# Side-chain edits in an antibody Fv against ribosomal protein uL29

The target is the large ribosomal subunit protein uL29 from Chloroflexota, and the binder is an antibody Fv.

Target sequence: MRVHDVRELNDDQLREELTKAYREYQNLRFRMTTNQLPDTNQPKLVRKSIARLKTIMRERGLDQ

Starting design: VH: EVQLVQSGAEVKKPGASVKVSCKASGYTSLIARTHWVRQAPGQGLEWIGGIVRYRNRTIYRRKFQGRVTMTADTSTSTVYMELSSLRSEDTAVYYCARDYYDPVAYWGQGTLVTVSS VL: DVQVTQSPSSLSASVGDRVTITCRSSQSIDEDDDENSLSWYLHKPGKAPQLLIYEISTRQSGVPDRFSGSGSGTDFTLTISSLQPEDFATYYCMQEYSHRLTFGQGTKVEIK

A model of the two together, with the target as the first chain:
């Protein structure tokens, strides 16, 4: 998830994107616990994207 | 899982236009980019351009500037690539490809476009 | 415009061989932003390209560990440690720079 693309989202889009990333991360975790995820790099990739989204939210004063 | 399904093969005459569709399922990111890449017979992979859904922002390879138009329909999760003023050298398999939180990881099945008189 | 050059253009190898393919970019990848990345793809006739490696060295889901990527600056390498029958294909490096994709010309790996 590119930082420049994240910065172009408005506040509502930023919240929506974070919700989608959390849902994707939970889906990946479920697949890991059932041994249906043969490559563990996907959860790391999504976690990195969540961290970027949270950083921009913090800069905008949107974090709670 | 993300799946990309493209429209079927096309046969066109020189000077015509072609419009290829790429429908995504299972993918919801607003900032996902869809790229179009082609391969002519005996040639390598060639990037044509890309579009980001949330703004219909496009970036085209300079070679195709003025002949290519990419659009997105968010209600159907479909991206379109239109190539005009077709020439025989535009004969190729056209792929759509989409990123997944950075890497361009998902590819459509390809659409053969044949330009012949 | 970014230019990407692969070497060799083709090679012949046997099952079990170690294969090395190199990629050189006109634009350094370790410049100071995250808008610049290098990936490797496998492409077989009649199939869509398959992502093997992204961000220089990270294997995509389901890609065997005999594939590895390395490099920095302008010089990058894909290594197949022990070539398998399914690995005979054309390989492409691809650089993404500021949302523009540039593919190398390809390296065809053929059975000896």
């Amino acid at each position: 998830m590119r930082v420049h693309d994240v910065r172009e989202l408005n506040d509502d889009q930023l919240r929506e994107e974070l919700t989608k990333a959390y849902r994707e991360y939970q889906n990946l975790r479920f697949r890991m616990t059932t041994n249906q995820l043969p490559d563990t790099n996907q959860p790391k990739l999504v976690r990195k994207s969540i961290a970027r989204l949270k950083t921009i939210m913090r800069e905008r004063g949107l974090d709670q | 899982e993300v799946q990309l399904v493209q429209s079927g093969a096309e046969v066109k005459k020189p000077g015509a236009s072609v419009k290829v569709s790429c429908k995504a399922s299972g993918y919801t990111s607003l900032i996902a980019r869809t790229h179009w890449v082609r391969q002519a017979p005996g040639q390598g992979l060639e990037w044509i351009g890309g579009i980001v859904r949330y703004r219909n922002r496009t970036i085209y390879r300079r070679k195709f500037q003025g002949r290519v138009t990419m659009t997105a329909d968010t209600s159907t999760s479909t991206v379109y690539m239109e190539l005009s003023s077709l020439r025989s050298e535009d004969t190729a398999v056209y792929y759509c490809a989409r990123d997944y939180y950075d890497p361009v990881a998902y590819w459509g099945q390809g659409t053969l476009v044949t330009v012949s008189s | 415009d970014v230019q990407v050059t692969q070497s060799p253009s083709s090679l012949s190898a046997s099952v079990g061989d170690r294969v090395t393919i190199t990629c050189r970019s006109s634009q350094s990848i370790d410049e100071d932003d995250d808008e610049n990345s290098l990936s490797w793809y496998l492409h077989k006739p009649g199939k869509a390209p398959q992502l093997l490696i992204y961000e220089i060295s990270t294997r995509q889901s389901g890609v065997p560990d005999r594939f590895s990527g390395s490099g920095s600056g302008t010089d990058f390498t894909l290594t197949i440690s022990s070539l398998q029958p399914e690995d005979f294909a054309t390989y492409y490096c691809m650089q993404e720079y500021s949302h523009r994709l540039t593919f190398g010309q390809g390296t065809k790996v053929e059975i000896k």

Binder residues carry the prefix H: for the heavy chain or L: for the light chain, and target residues have no prefix. Numbering is sequential along each chain and follows no antibody scheme. All structures here are computed, and each gain or loss in binding is a prediction that no measurement has confirmed.

## The site

The site combines the target's N-terminus with neighbouring helical surfaces. It includes acidic residues (Asp5, Glu8, Glu17, Glu24), basic ones (Arg2, Lys20, Arg52) and nonpolar ones (Met1, Leu9, Leu45, Val46).

In the starting design, CDR-H1 and CDR-H2 lie along the stretch from Met1 to Lys20, while CDR-H3 reaches Met1, Glu24 and the helix bearing Leu45. The light chain meets Arg2, Arg52 and the region around Asn41. Each trial edits the running best and is compared with it.

## Trial 1: H:Tyr54→Leu

H:Tyr54→Leu, in CDR-H2, gives a predicted gain. The tyrosine hydrogen-bonds to Glu8 and rests against Glu8 and Leu9, whereas leucine keeps only the packing with Glu8.

Nearby, H:Leu30 trades Glu16 for Leu9, H:Ile31 reaches Val6, and H:Arg53 no longer sits close to the like charge of Lys20. The benefit may therefore come from how the neighbours settle around a smaller side chain. The edit is carried forward.

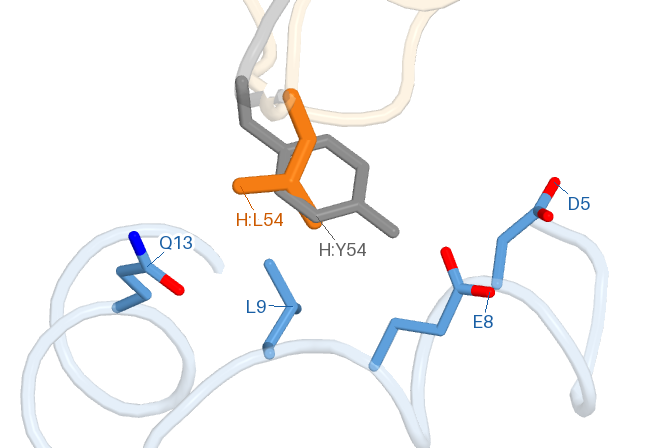
H:Tyr54→Leu, with the old side chain in gray, the new one in orange, and target residues Asp5, Glu8, Leu9 and Gln13 in blue. These views use one predicted model apiece and draw its polar contacts as dashes; the text follows the consensus of the predictions, so the two can differ.

## Trial 2: L:Ser61→Gly

L:Ser61→Gly leaves predicted binding about the same. In the running best, this CDR-L2 serine only grazes Leu37, Thr40 and Gln42. Glycine makes a backbone hydrogen bond to Asp39, and elsewhere L:His99 gains a hydrogen bond to Asp5. The added bonds bring no evident benefit, so serine stays.

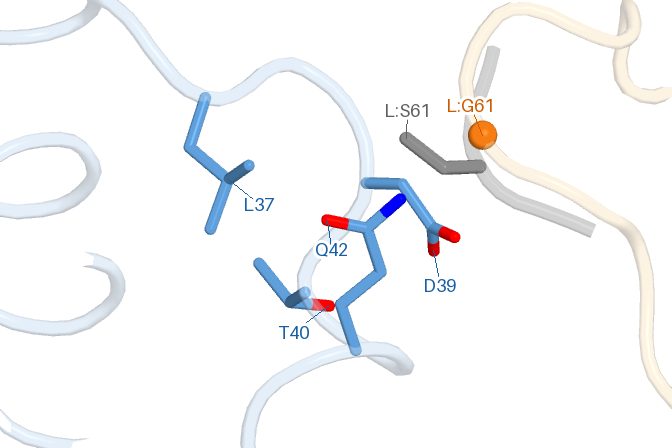
L:Ser61→Gly beside target residues Leu37, Asp39, Thr40 and Gln42.

## Trial 3: H:Asp102→Trp

With H:Asp102→Trp in CDR-H3, the result is a predicted loss. Aspartate forms salt bridges with Arg2 and Arg52 and a hydrogen bond to the Met1 backbone. Tryptophan merely lies against Arg2.

New hydrogen bonds appear elsewhere, to Asp39, Thr40 and Gln42, but they apparently cannot make up for removing a negative charge from between two arginines. Aspartate is retained.

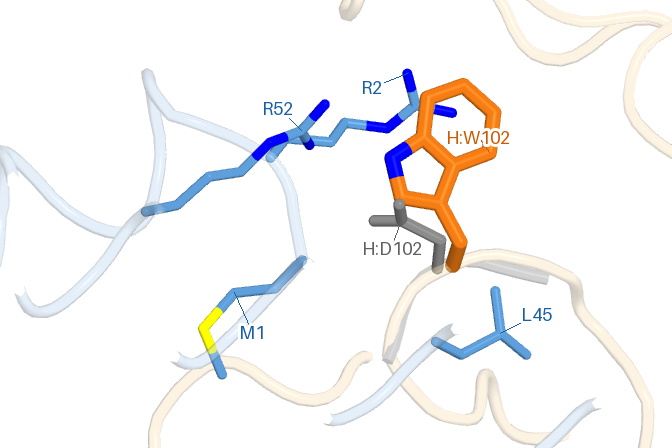
H:Asp102→Trp with target residues Met1, Arg2, Leu45 and Arg52.

## Trial 4: H:Tyr106→His

H:Tyr106→His is predicted to be neutral. This CDR-H3 tyrosine has only a glancing contact with Gln42, and histidine has no consistent contact with the target. There seems to be little here to lose, and the running best is unchanged.

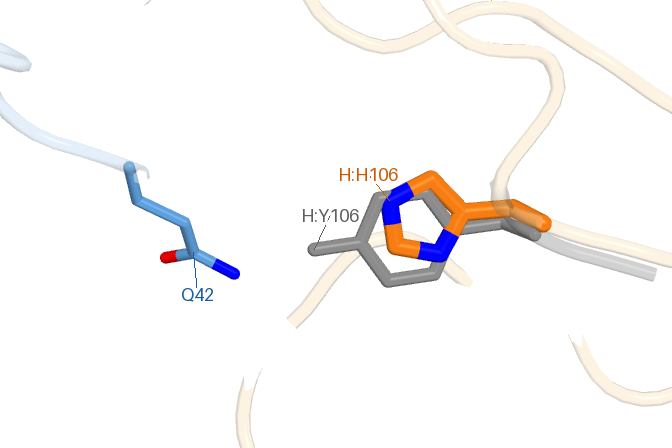
H:Tyr106→His near target residue Gln42.

## Trial 5: L:Glu96→Asp

A predicted gain follows from L:Glu96→Asp in CDR-L3. Both acids form a salt bridge with Arg2, but aspartate is shorter by a methylene group. Elsewhere, L:His99 gains a hydrogen bond to Asp5, and H:Asp102 loses its bond to the Met1 backbone.

A shorter, less flexible side chain may hold the same charge pair at a lower cost, although the contacts alone do not settle the reason. L:Asp96 joins the running best.

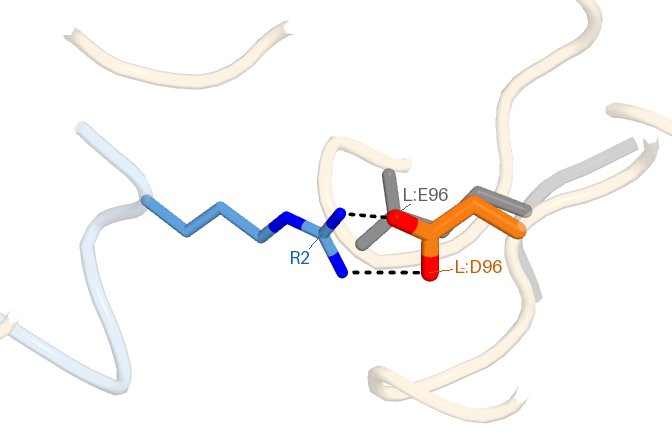
L:Glu96→Asp beside target residue Arg2.

## Trial 6: H:Tyr101→Phe

H:Tyr101→Phe produces a predicted gain. This CDR-H3 tyrosine sits among Met1, Ala21, Glu24, Val46 and Ser49, with its backbone hydrogen-bonded to that of Met1. Phenylalanine preserves all of this and adds Leu45, while H:Tyr27 comes to rest against Glu24.

The tyrosine hydroxyl has no hydrogen-bond partner on the target. Removing it plausibly avoids the cost of burying an unsatisfied polar group, while the ring still fills the space. Phenylalanine is carried forward.

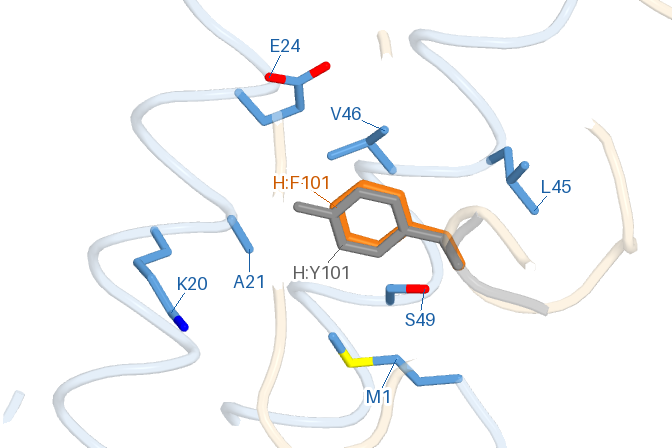
H:Tyr101→Phe among target residues Met1, Lys20, Ala21, Glu24, Leu45, Val46 and Ser49.

## Trial 7: H:Phe101→Val

H:Phe101→Val causes a large predicted loss. Valine still touches Leu45 and Val46, but gives up Met1, Ala21, Glu24 and Ser49, along with the backbone hydrogen bond. The salt bridges from H:Arg33 to Asp5 and from H:Asp102 to Arg2 also disappear.

A short, branched side chain probably cannot span this pocket, and the hold on the target's N-terminus seems to loosen as a result. Phenylalanine stays.

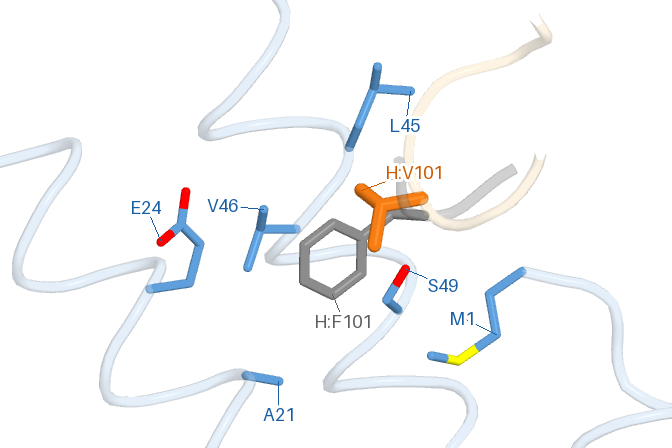
H:Phe101→Val with target residues Met1, Ala21, Glu24, Leu45, Val46 and Ser49.

## Trial 8: H:Arg33→Tyr

For H:Arg33→Tyr in CDR-H1, the prediction is essentially unchanged. Arginine forms a salt bridge with Asp5, while tyrosine finds no lasting partner on the target. The bridge appears dispensable, perhaps because L:His99 also engages Asp5 and now packs against it. The running best keeps arginine.

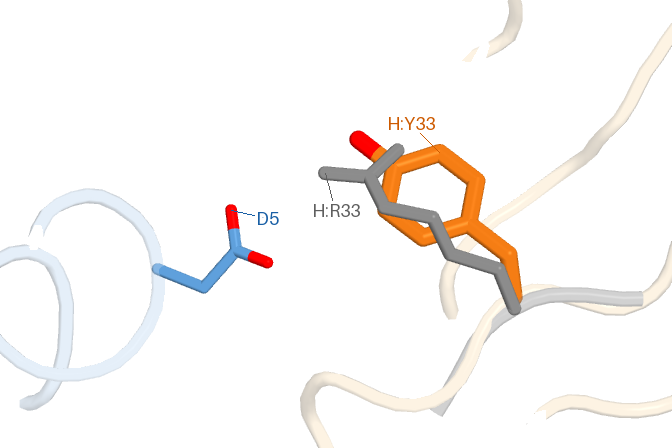
H:Arg33→Tyr near target residue Asp5.

## Trial 9: H:Ile31→Phe

H:Ile31→Phe brings neither a predicted gain nor a loss. This CDR-H1 isoleucine lies against Met1, Asp5, Val6 and Leu9, and the larger phenylalanine also reaches Glu17 and Leu53.

However, H:Ser29 loses its hydrogen bond to Glu17, and H:Arg33 loses its bridge to Asp5 and ends up near the like charge of Arg2. The extra packing and the polar disruption may cancel out. Isoleucine remains.

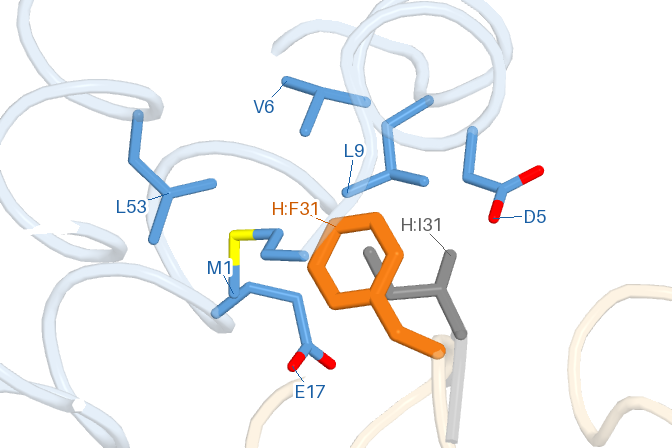
H:Ile31→Phe among target residues Met1, Asp5, Val6, Leu9, Glu17 and Leu53.

## Trial 10: H:Ser29→Gly

The outcome of H:Ser29→Gly, also in CDR-H1, is a large predicted loss. Serine hydrogen-bonds to Glu17, which glycine scarcely reaches. The backbone bond from H:Thr28 to Lys20 goes too, and H:Tyr100 leaves Glu24 for Met1 and Glu17.

Trial 9 loses the same serine hydrogen bond with no net penalty, so that bond alone may not explain the result. Glycine's extra backbone freedom could unsettle the loop and its neighbours. Serine is kept.

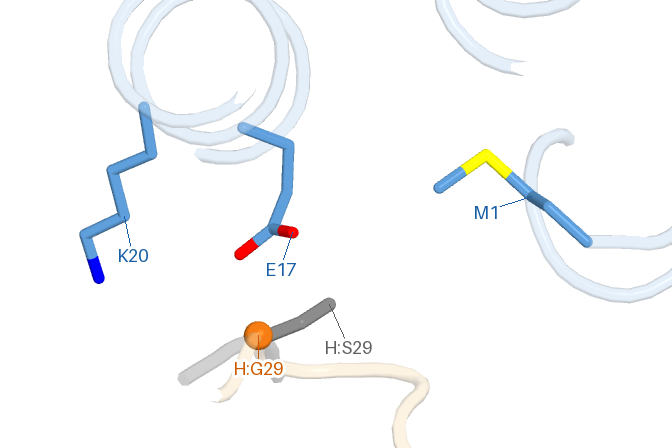
H:Ser29→Gly with target residues Met1, Glu17 and Lys20.

## Trial 11: H:Arg57→Ser

Predicted binding holds steady with H:Arg57→Ser. The CDR-H2 arginine forms a salt bridge with Glu8, and serine makes no stable target contact. A salt bridge can be worth little overall when water solvates the separated charges well, which may be the case here. The edit is not adopted.

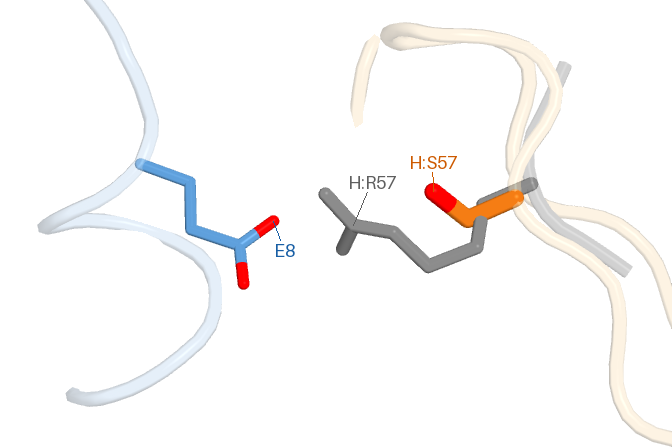
H:Arg57→Ser near target residue Glu8.

## Trial 12: H:Phe101→His

H:Phe101→His leads to a predicted loss. Histidine hydrogen-bonds to Glu24 and Ser49 and still touches Val46. It lacks phenylalanine's packing with Met1, Ala21 and Leu45, and the backbone bond to Met1 passes to H:Tyr100.

The pocket seems to value broad nonpolar contact above the new hydrogen bonds of a smaller, polar ring. The running best retains phenylalanine.

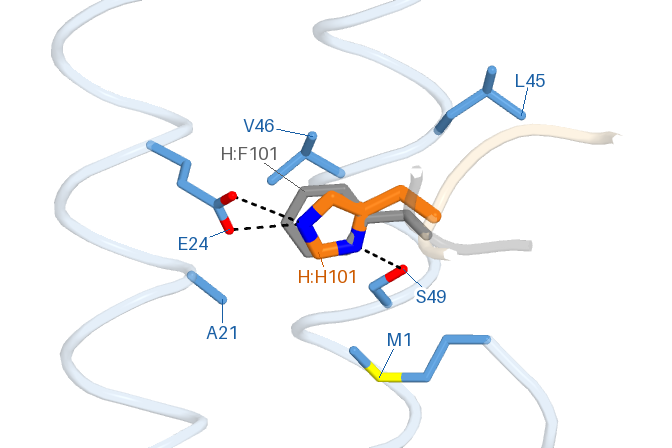
H:Phe101→His among target residues Met1, Ala21, Glu24, Leu45, Val46 and Ser49.

## Trial 13: H:Arg57→Asn

H:Arg57→Asn makes no appreciable difference to the prediction. Like serine, asparagine gives up the Glu8 salt bridge and puts no persistent contact in its place. Agreement between two uncharged replacements supports the inference that this bridge contributes little. Arginine stays.

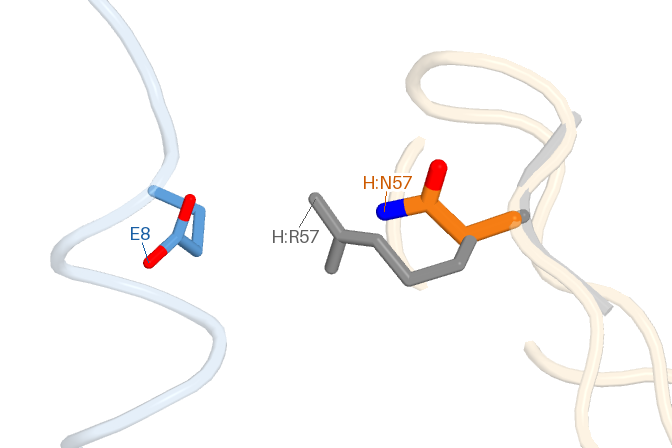
H:Arg57→Asn near target residue Glu8.

## Trial 14: H:Asp102→Tyr

A large predicted loss accompanies H:Asp102→Tyr. Aspartate lies against Arg2 and pairs with its charge. In an altered pose, tyrosine instead hydrogen-bonds to Glu24 and contacts Gln42, Leu45 and Val46. Meanwhile, H:Tyr100 moves from Glu24 and Gln42 to Met1 and Glu17.

Both aromatic replacements at H:102 remove the charge and add bulk, and both fare worse. This suggests that a small acid suits the position, although the effects of size and charge are not separated. Aspartate remains.

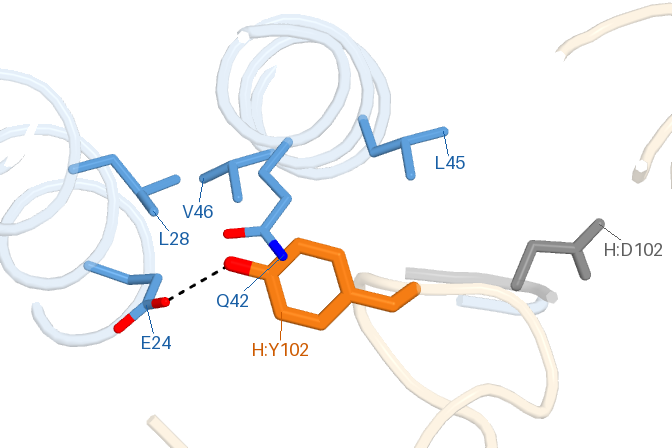
H:Asp102→Tyr, with the old binder laid onto the new pose, beside target residues Glu24, Leu28, Gln42, Leu45 and Val46.

## Trial 15: H:Phe101→Pro

H:Phe101→Pro results in a large predicted loss. Proline preserves the backbone hydrogen bond with Met1, but its side chain meets only Leu45. Neighbouring H:Tyr100 also loses its packing against Glu24, Gln42 and Val46.

H:Asp102 regains bonds to Met1 and Arg52 without rescuing the design. As with valine, an underfilled pocket is a likely cause, and proline's constrained backbone may add to it. The edit is dropped.

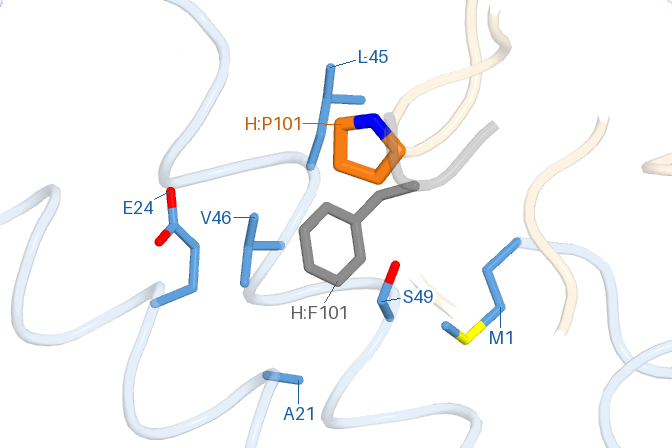
H:Phe101→Pro with target residues Met1, Ala21, Glu24, Leu45, Val46 and Ser49.

## Trial 16: H:Thr28→Asp

H:Thr28→Asp, in CDR-H1, is about level with the running best in predicted binding. Both residues hydrogen-bond to Lys20 through their backbone, and the added negative charge forms no salt bridge with the lysine. Threonine is retained.

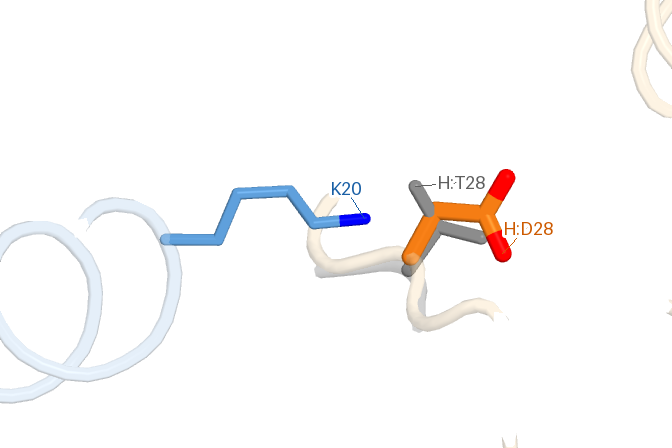
H:Thr28→Asp beside target residue Lys20.

## Trial 17: L:Arg59→Leu

With L:Arg59→Leu in CDR-L2, predicted binding is much as before. Arginine and leucine make the same backbone hydrogen bond to Asn41, which probably explains why such different side chains serve equally well. The running best stays as it is.

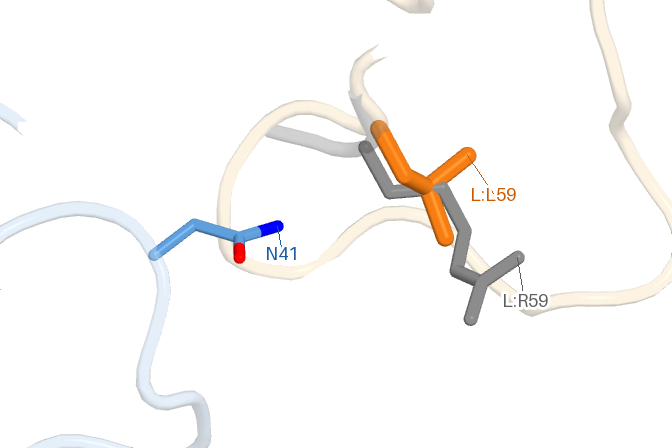
L:Arg59→Leu beside target residue Asn41.

## The overall best: H:Tyr54→Leu + H:Tyr101→Phe + L:Glu96→Asp

The best design in the series carries the edits from trials 1, 5 and 6. Together they give a large predicted gain over the start, and the interface is modelled with confidence.

Final design: VH: EVQLVQSGAEVKKPGASVKVSCKASGYTSLIARTHWVRQAPGQGLEWIGGIVRLRNRTIYRRKFQGRVTMTADTSTSTVYMELSSLRSEDTAVYYCARDYFDPVAYWGQGTLVTVSS VL: DVQVTQSPSSLSASVGDRVTITCRSSQSIDEDDDENSLSWYLHKPGKAPQLLIYEISTRQSGVPDRFSGSGSGTDFTLTISSLQPEDFATYYCMQDYSHRLTFGQGTKVEIK

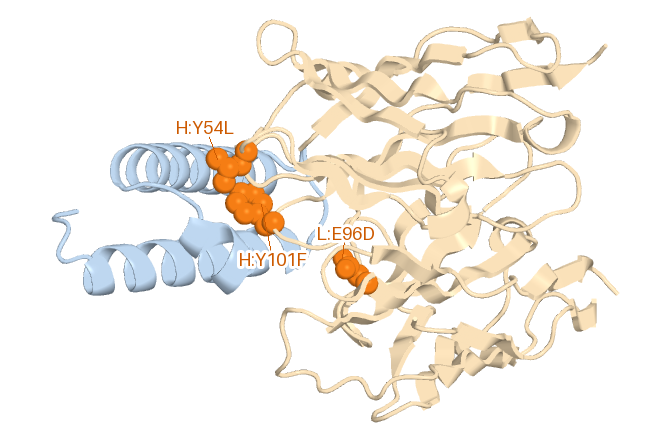
The whole final complex, with the target in pale blue, the binder in pale orange, and the side chains that differ from the start as orange spheres.

## What this target wants from a binder

The predictions favor a nonpolar aromatic ring at H:101, spanning the pocket from Met1 and Ala21 to Leu45 and Val46. Phenylalanine does better than the more polar tyrosine and histidine, and far better than valine or proline.

They also favor short acidic side chains around Arg2: aspartate over glutamate at L:96, and aspartate over bulky aromatics at H:102. Serine is strongly preferred to glycine at H:29, facing Glu17, and leucine is preferred to tyrosine at H:54, beside Glu8.

The salt bridges from H:33 and H:57 can each be given up with little predicted effect, and the replacements tried at H:28, H:31, H:106, L:59 and L:61 are tolerated. The changes to avoid, on these predictions, are shrinking the side chain at H:101 or making it polar, replacing the acid at H:102 with an aromatic ring, and placing glycine at H:29.